Engineer: The target is a DUF1854 domain-containing protein from a Bdellovibrionales bacterium.

Target sequence: MEISTCKVSFDDAIESKTDLNAQPINLEFSIHGELLFNCQNKKIRIRVQKCFPWSKSDGYFSLRDDQDKEVVLVQAIQDLNLKSQNALLAALEASGFCFVVTDVLSVEEDFELRLWKVETLQGIRCFQTELMAWPRELSPGSLLIQDLAGDMYYVPQVSQLKASGQKWLAAFLD

Starting binder sequence: SKEEIKEKIYEEYFKLMKKIEKPVRKLGKKAEKKLEKLIKNKASKKEIKSQQLKVMFYYFFMGGIDDFYNNLIKKVN

Backbone model:
Amino acid sequence: MEISTCKVSFDDAIESKTDLNAQPINLEFSIHGELLFNCQNKKIRIRVQKCFPWSKSDGYFSLRDDQDKEVVLVQAIQDLNLKSQNALLAALEASGFCFVVTDVLSVEEDFELRLWKVETLQGIRCFQTELMAWPRELSPGSLLIQDLAGDMYYVPQVSQLKASGQKWLAAFLD
Amino acid sequence: SKEEIKEKIYEEYFKLMKKIEKPVRKLGKKAEKKLEKLIKNKASKKEIKSQQLKVMFYYFFMGGIDDFYNNLIKKVN
């Protein structure tokens, strides 16, 4: 069995990118909608591949170049500096892996599930979460919510929601 | 009214999701666990890519149902 490009990309990138090149990961999202990895004096265009939608919802993002070679693996969003987190989240939204929430219209319980109705950049969406799946704070004032489908819903700043939306989220912030 | 129609569509969507979300999510999570094992065991690139596509099948299946519902609601407006 030959060493495959995908196998090398996963295992070698995890070991080599995180261990041997322990430099801060620097990402930016360009005005042209491209995710760029800043490596010394180069900017490498990359695209995001989400490897584990359910079990590792805020991690294991494989960032790949135009030749589908993994350049860096983001094990957790929180490992990135704030600028790079925002760039990755913008790229995730552009790739359809994340929805940016602009308001919360309702959050209701139906026995085993929490039912969410939100406004997003793509319109109103309904989704479901487990009652035990609590929104996660990424940075002060921001929330990340994983639904049953493995999609991510990102609230950049709770304080910028309408008062009704903030009221719906109040229980999760205390 | 348009609001009554939207509510009935939501009820049907919710009924469907209650029936299918657990079995599909279980299959997706099981596929993820198998993918993680293949990576740890340094399986071939072909095996890993094939398993990754199975994970994405379940993910896109669930997301497709949500997209269908949301597109249907837009058509009522």

Analyst: Every structure and binding outcome here is computed rather than measured.

Engineer: Does the binder variant p.Glu21Ile/p.Asn70Asp hold on to the target more tightly?

Analyst: Seemingly not; its predicted grip loosens greatly. In the first helix, Glu21 rests against target Leu148, while isoleucine finds no lasting partner. In the second, Asp70 adds a salt bridge to target Arg125, but the binder shifts and its Lys18 loses one to target Asp110. A new charge pair need not improve the whole interface.

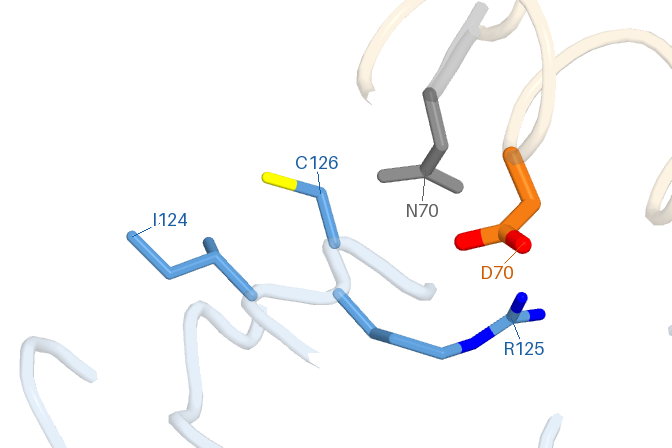
The binder's p.Asn70Asp is shown by target Ile124, Arg125 and Cys126, with the old side chain gray, the new one orange and target residues blue. Dashes in these pictures mark polar contacts in a single prediction; a bond that most other predictions lack is treated as absent in the text.

Engineer: Is binding diminished in p.Lys18Gln/p.Asp67Gln?

Analyst: Yes, predicted binding is diminished. Binder Lys18 and Asp67 form salt bridges with target Asp110 and Arg125, respectively. Neutral glutamine preserves neither: Gln18 only grazes the target and Gln67 has no stable contact. Either lost charge could be responsible.

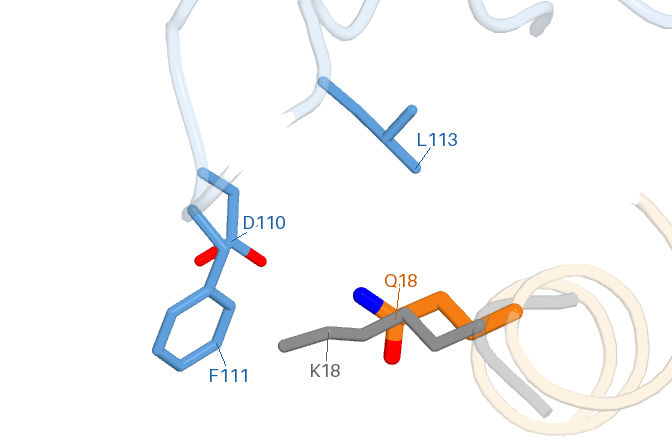
The binder's p.Lys18Gln is shown by target Asp110, Phe111 and Leu113.

Engineer: Does p.Met17Val/p.Asp67Gln enhance binding?

Analyst: No, it reduces predicted binding. Binder Met17 brushes target Gln128, and the shorter valine loses that touch. The binder adopts a different pose, with Gln67 against target Phe97 and Gln122. That packing may be a poor substitute for the salt bridge to target Arg125.

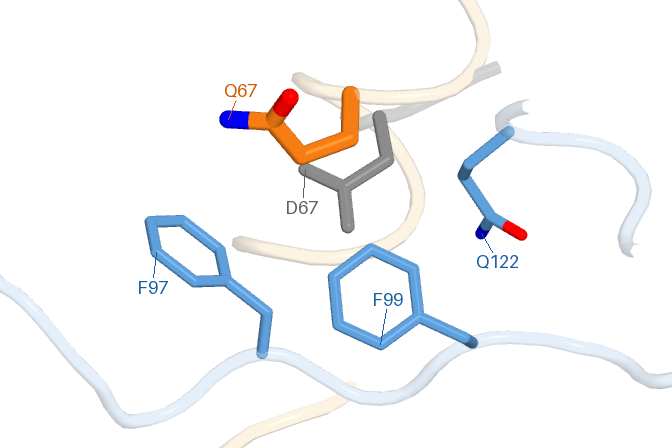
The binder's p.Asp67Gln is shown by target Phe97, Phe99 and Gln122, with the old binder laid onto the new pose.

Engineer: Is p.Met17Thr/p.Lys74Asn an upgrade over the baseline?

Analyst: Yes, it's a predicted upgrade, and it becomes the baseline. Binder Thr17 packs against target Gln128 and hydrogen-bonds to it; threonine is about valine's size but carries a hydroxyl. Near the binder's C-terminus, Asn74 trades lysine's backbone hydrogen bond at target Gln122 for one at Ile124, and lies against Gly123. Short polar groups seem suited to these target strands, though either substitution could account for the gain.

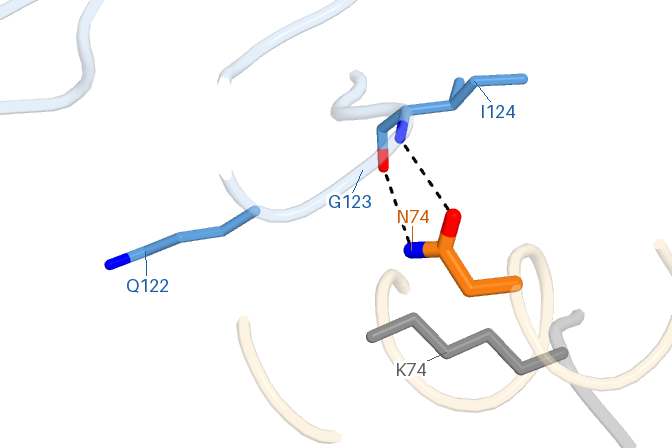
The binder's p.Lys74Asn is shown by target Gln122, Gly123 and Ile124.

Engineer: Does p.Phe14Tyr/p.Glu32Asp undermine what the baseline does well?

Analyst: Yes, severely, in the prediction. Binder Tyr14 keeps phenylalanine's contact with target Leu115 but loses Gln128. Binder Asp32 retains glutamate's hydrogen bonds to the target loop at Trp54 and Ser55, yet the pose shifts and binder Met62 leaves target Ala149. Perhaps the shorter acid has to pull the helix over to reach the loop.

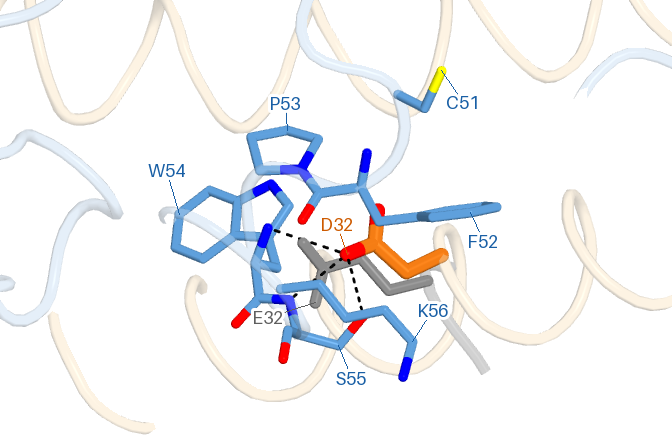
The binder's p.Glu32Asp is shown by the target loop from Cys51 to Lys56.

Engineer: What consequence does p.Glu32Asp/p.Met62His have?

Analyst: Predicted binding becomes much weaker. Binder Asp32 again keeps the loop hydrogen bonds, while His62 keeps methionine's contact with target Ala149 and adds Trp54. Binder Tyr59 leaves target Gly150, but other contacts appear, so contacts alone don't explain the drop. Sharing Asp32 with the previous variant casts suspicion on it without isolating it.

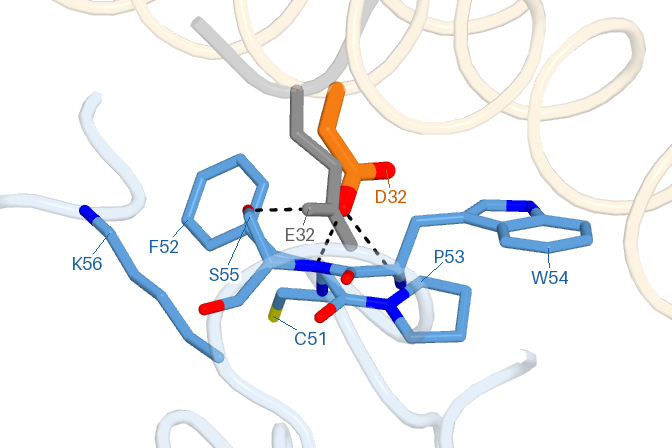
The binder's p.Glu32Asp is shown in this variant by target Cys51 through Lys56.

Engineer: Does p.Tyr13Phe/p.Gly63Lys hold on more tightly?

Analyst: Seemingly not; its predicted grip stays similar, so the baseline stands. Binder Tyr13 skims target Cys126 and Phe127, whereas Phe13 settles against Gln128. Binder Gly63 has no steady partner, but lysine there bridges to target Asp151 and hydrogen-bonds to the Gly96 backbone. Immobilizing and desolvating a long charged side chain may offset those gains.

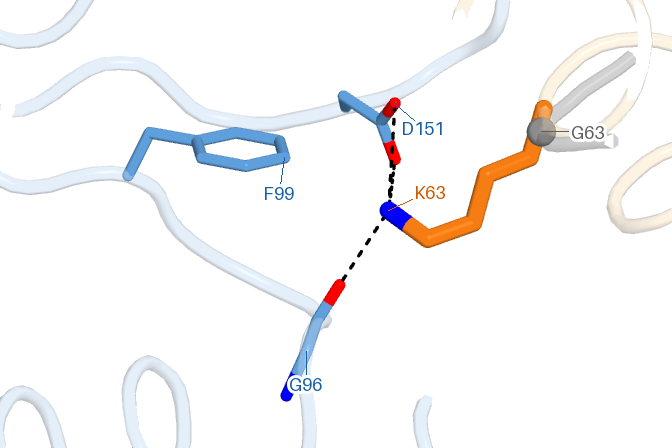
The binder's p.Gly63Lys is shown by target Gly96, Phe99 and Asp151.

Engineer: Is binding diminished in p.Glu32Trp/p.Asp67Gln?

Analyst: Yes, sharply by prediction, and the binder cannot be placed reliably. Binder Glu32 accepts hydrogen bonds from the target's Trp54 and Ser55, a job a bulky indole cannot take over. Removing Asp67 also forfeits the charge pairing with target Arg125. Both explanations are inferred from the baseline's contacts.

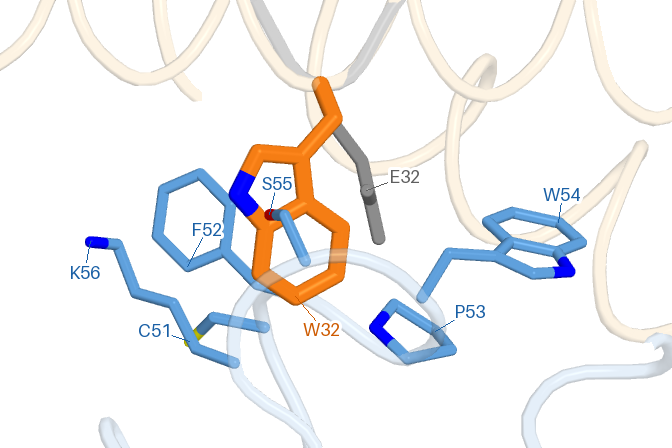
The binder's p.Glu32Trp is shown by target Cys51 through Lys56, with the variant laid onto the baseline's pose.

Engineer: Does p.Gln52Asp/p.Met56Val enhance binding?

Analyst: No, it greatly reduces predicted binding, leaving no dependable pose. In the baseline's second helix, Gln52 lies against target Gln49 and Cys51, and Met56 lightly touches residues including target Pro53 and Phe97. Both replacements have less reach and are less favorable in helices, which might matter, but those modest contacts don't explain so large a loss.

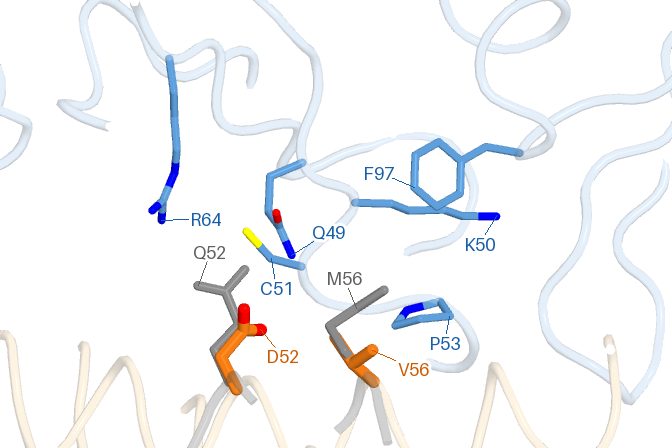
The binder's p.Gln52Asp/p.Met56Val is shown by target Gln49, Lys50, Cys51, Pro53, Arg64 and Phe97, with the variant laid onto the baseline's pose.

Engineer: Is p.Arg25Ala/p.Leu35Trp an upgrade?

Analyst: No, it's a steep predicted downgrade, again with an uncertain placement. Binder Arg25 lays its long side chain against target Trp54 and Leu148, and Leu35 meets target Phe52. Alanine probably leaves a gap at the first site, while tryptophan may crowd the second.

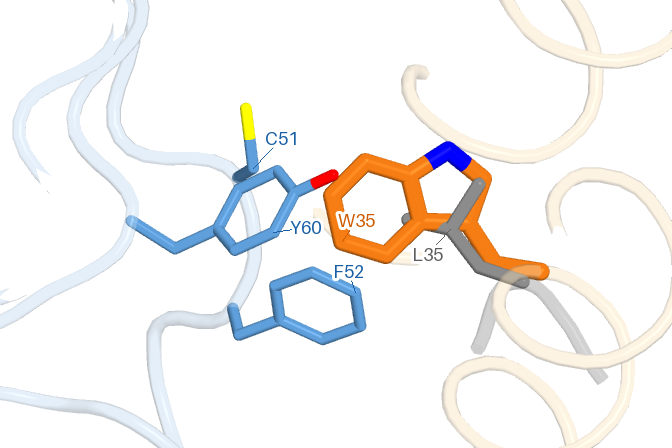
The binder's p.Leu35Trp is shown by target Cys51, Phe52 and Tyr60, with the variant laid onto the baseline's pose.

Engineer: Does p.Lys29Leu/p.Asp66Gln undermine the baseline?

Analyst: No, it is predicted to build on it, and both substitutions carry forward. Binder Leu29 gives up lysine's salt bridge to target Glu130 but packs against Trp54 and Ser55. Binder Asp66 sits near the like charges of target Asp147 and Asp151; glutamine removes that charge and hydrogen-bonds to Asp147. Binder Tyr13 and Glu21 also gain hydrogen bonds. Less repulsion and nonpolar cover for the tryptophan could both contribute.

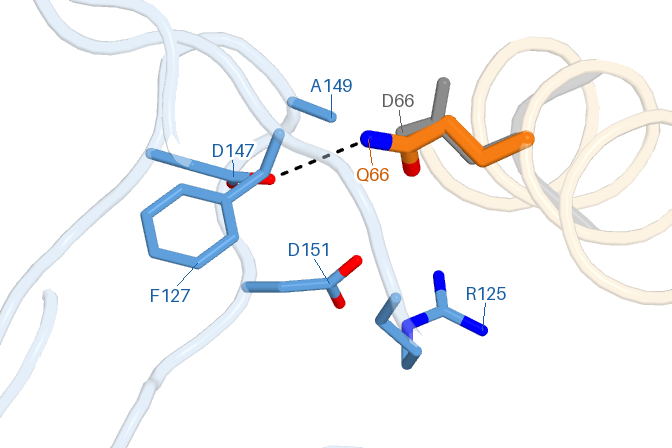
The binder's p.Asp66Gln is shown by target Arg125, Phe127, Asp147, Ala149 and Asp151.

Engineer: What consequence does p.Glu21Asp/p.Glu36Thr have?

Analyst: Predicted binding becomes weaker. Binder Asp21 preserves glutamate's hydrogen bond to target Gln128 and its contact with Leu148. The clearer change is at binder position 36, where glutamate packs against target Phe52 and pairs with Lys56. Short, neutral threonine hardly reaches either, and binder Ile39 also leaves target Phe52, so that end is the likelier cause.

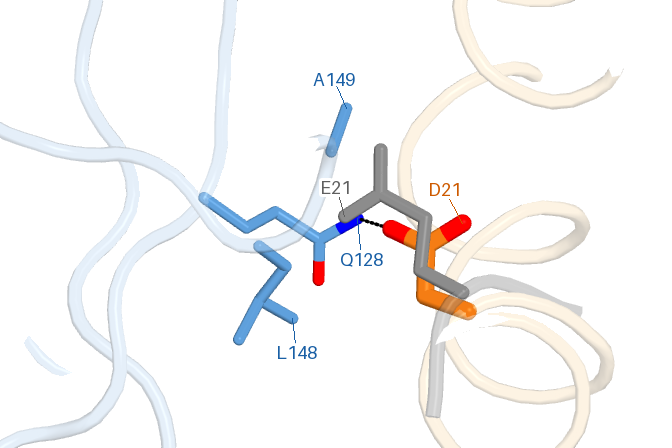
The binder's p.Glu21Asp is shown by target Gln128, Leu148 and Ala149.

Engineer: Does p.Tyr13Phe/p.Arg25Lys hold on more tightly?

Analyst: Seemingly not; the predicted grip is about the same, and the baseline stays. Without its hydroxyl, binder Phe13 loses a backbone hydrogen bond to target Cys126 but still packs there. Binder Lys25 lets go of target Leu148 while keeping arginine's Trp54 contact and Glu130 salt bridge. An aromatic ring and a long cation appear sufficient at these positions.

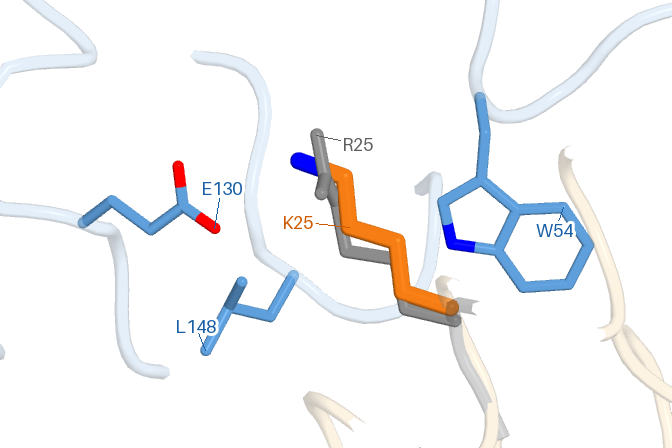
The binder's p.Arg25Lys is shown by target Trp54, Glu130 and Leu148.

Engineer: Is binding diminished in p.Tyr58Phe/p.Asn70Glu?

Analyst: Yes, the prediction has it diminished. Binder Phe58 meets target Trp54 just as tyrosine does. Binder Glu70 gains a salt bridge to target Arg125 but loses asparagine's hydrogen bond to the Cys126 backbone, and binder Asn74 stops packing against target Ile124. Both variants with an acid at position 70 fall behind, suggesting that the neutral amide, which can also donate hydrogen bonds, fits better.

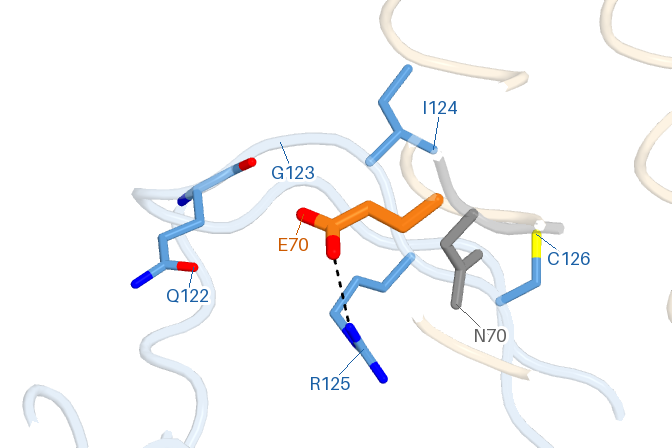
The binder's p.Asn70Glu is shown by target Gln122 through Cys126.

Engineer: Does p.Glu21Leu/p.Gln52His enhance binding?

Analyst: Yes, it enhances predicted binding and becomes the baseline. Binder Gln52 only skims target Cys51 and Arg64 at this stage, whereas histidine's ring packs against Phe10, Gln49 and Cys51 and hydrogen-bonds to the Lys50 backbone. Binder Leu21 gives up glutamate's hydrogen bond to target Gln128 and its Leu148 contact, while binder Phe14 moves toward target Asp110 and Leu113. Histidine looks the likelier contributor, though it is never tried alone.

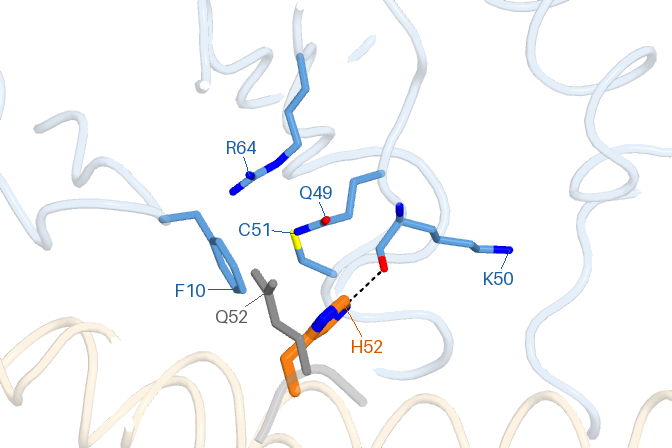
The binder's p.Gln52His is shown by target Phe10, Gln49, Lys50, Cys51 and Arg64.

Engineer: Is p.Asp67Leu/p.Ile73Phe an upgrade?

Analyst: No, it's a predicted downgrade. Binder Phe73 packs against target Cys126, which isoleucine only brushes. But binder Leu67 loses the salt bridge to target Arg125 and finds no replacement. Every variant that removes Asp67 fares worse, which points to that charge, although another substitution always accompanies its loss.

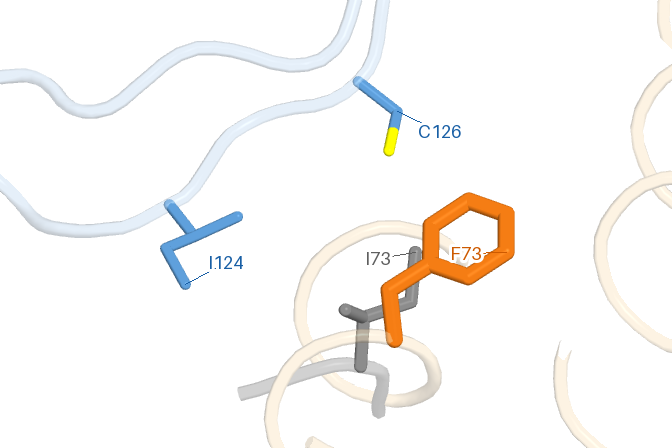
The binder's p.Ile73Phe is shown by target Ile124 and Cys126.

Engineer: Which design comes out best overall?

Analyst: The one carrying p.Met17Thr/p.Glu21Leu/p.Lys29Leu/p.Gln52His/p.Asp66Gln/p.Lys74Asn. It is predicted to bind far better than the start, with a confidently modeled interface.

Final binder sequence: SKEEIKEKIYEEYFKLTKKILKPVRKLGLKAEKKLEKLIKNKASKKEIKSQHLKVMFYYFFMGGIQDFYNNLINKVN

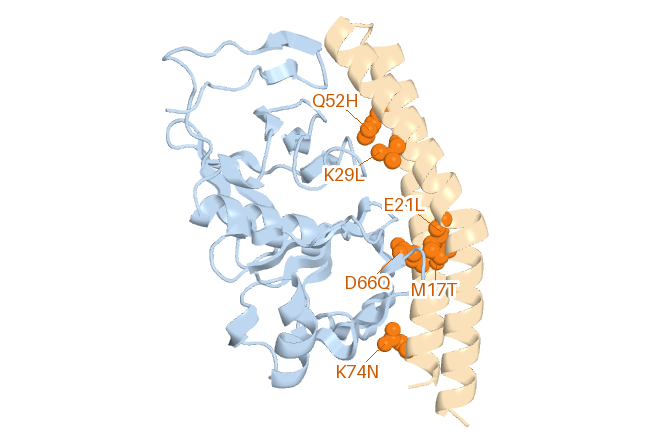
The whole final complex is shown with the target pale blue, the binder pale orange and the side chains that differ from the start as orange spheres.

Engineer: What does this target want from a binder?

Analyst: The predictions favor nonpolar and aromatic cover around the target's Phe52, Pro53 and Trp54, supplied by binder Leu29, Leu35, Ile39, Val55, Tyr58, Tyr59 and Met62. Binder Glu32 hydrogen-bonds to that loop, and His52 fits beside it. Along the target strands, they favor aromatic rings at binder positions 10, 13 and 14, with short, neutral hydrogen-bonding groups at 17, 70 and 74.

They also favor complementary charges: binder Lys18 with target Asp110, a long cation at binder 25 with target Glu130, binder Glu36 with target Lys56, and binder Asp67 with target Arg125. Binder position 66, facing target acids, seems best neutral and polar.

With the caveat that substitutions come in pairs, the predictions argue against removing those charge partners, shortening or enlarging binder Glu32, putting an acid at binder 52, 66 or 70, or combining a tiny side chain at 25 with a bulky one at 35.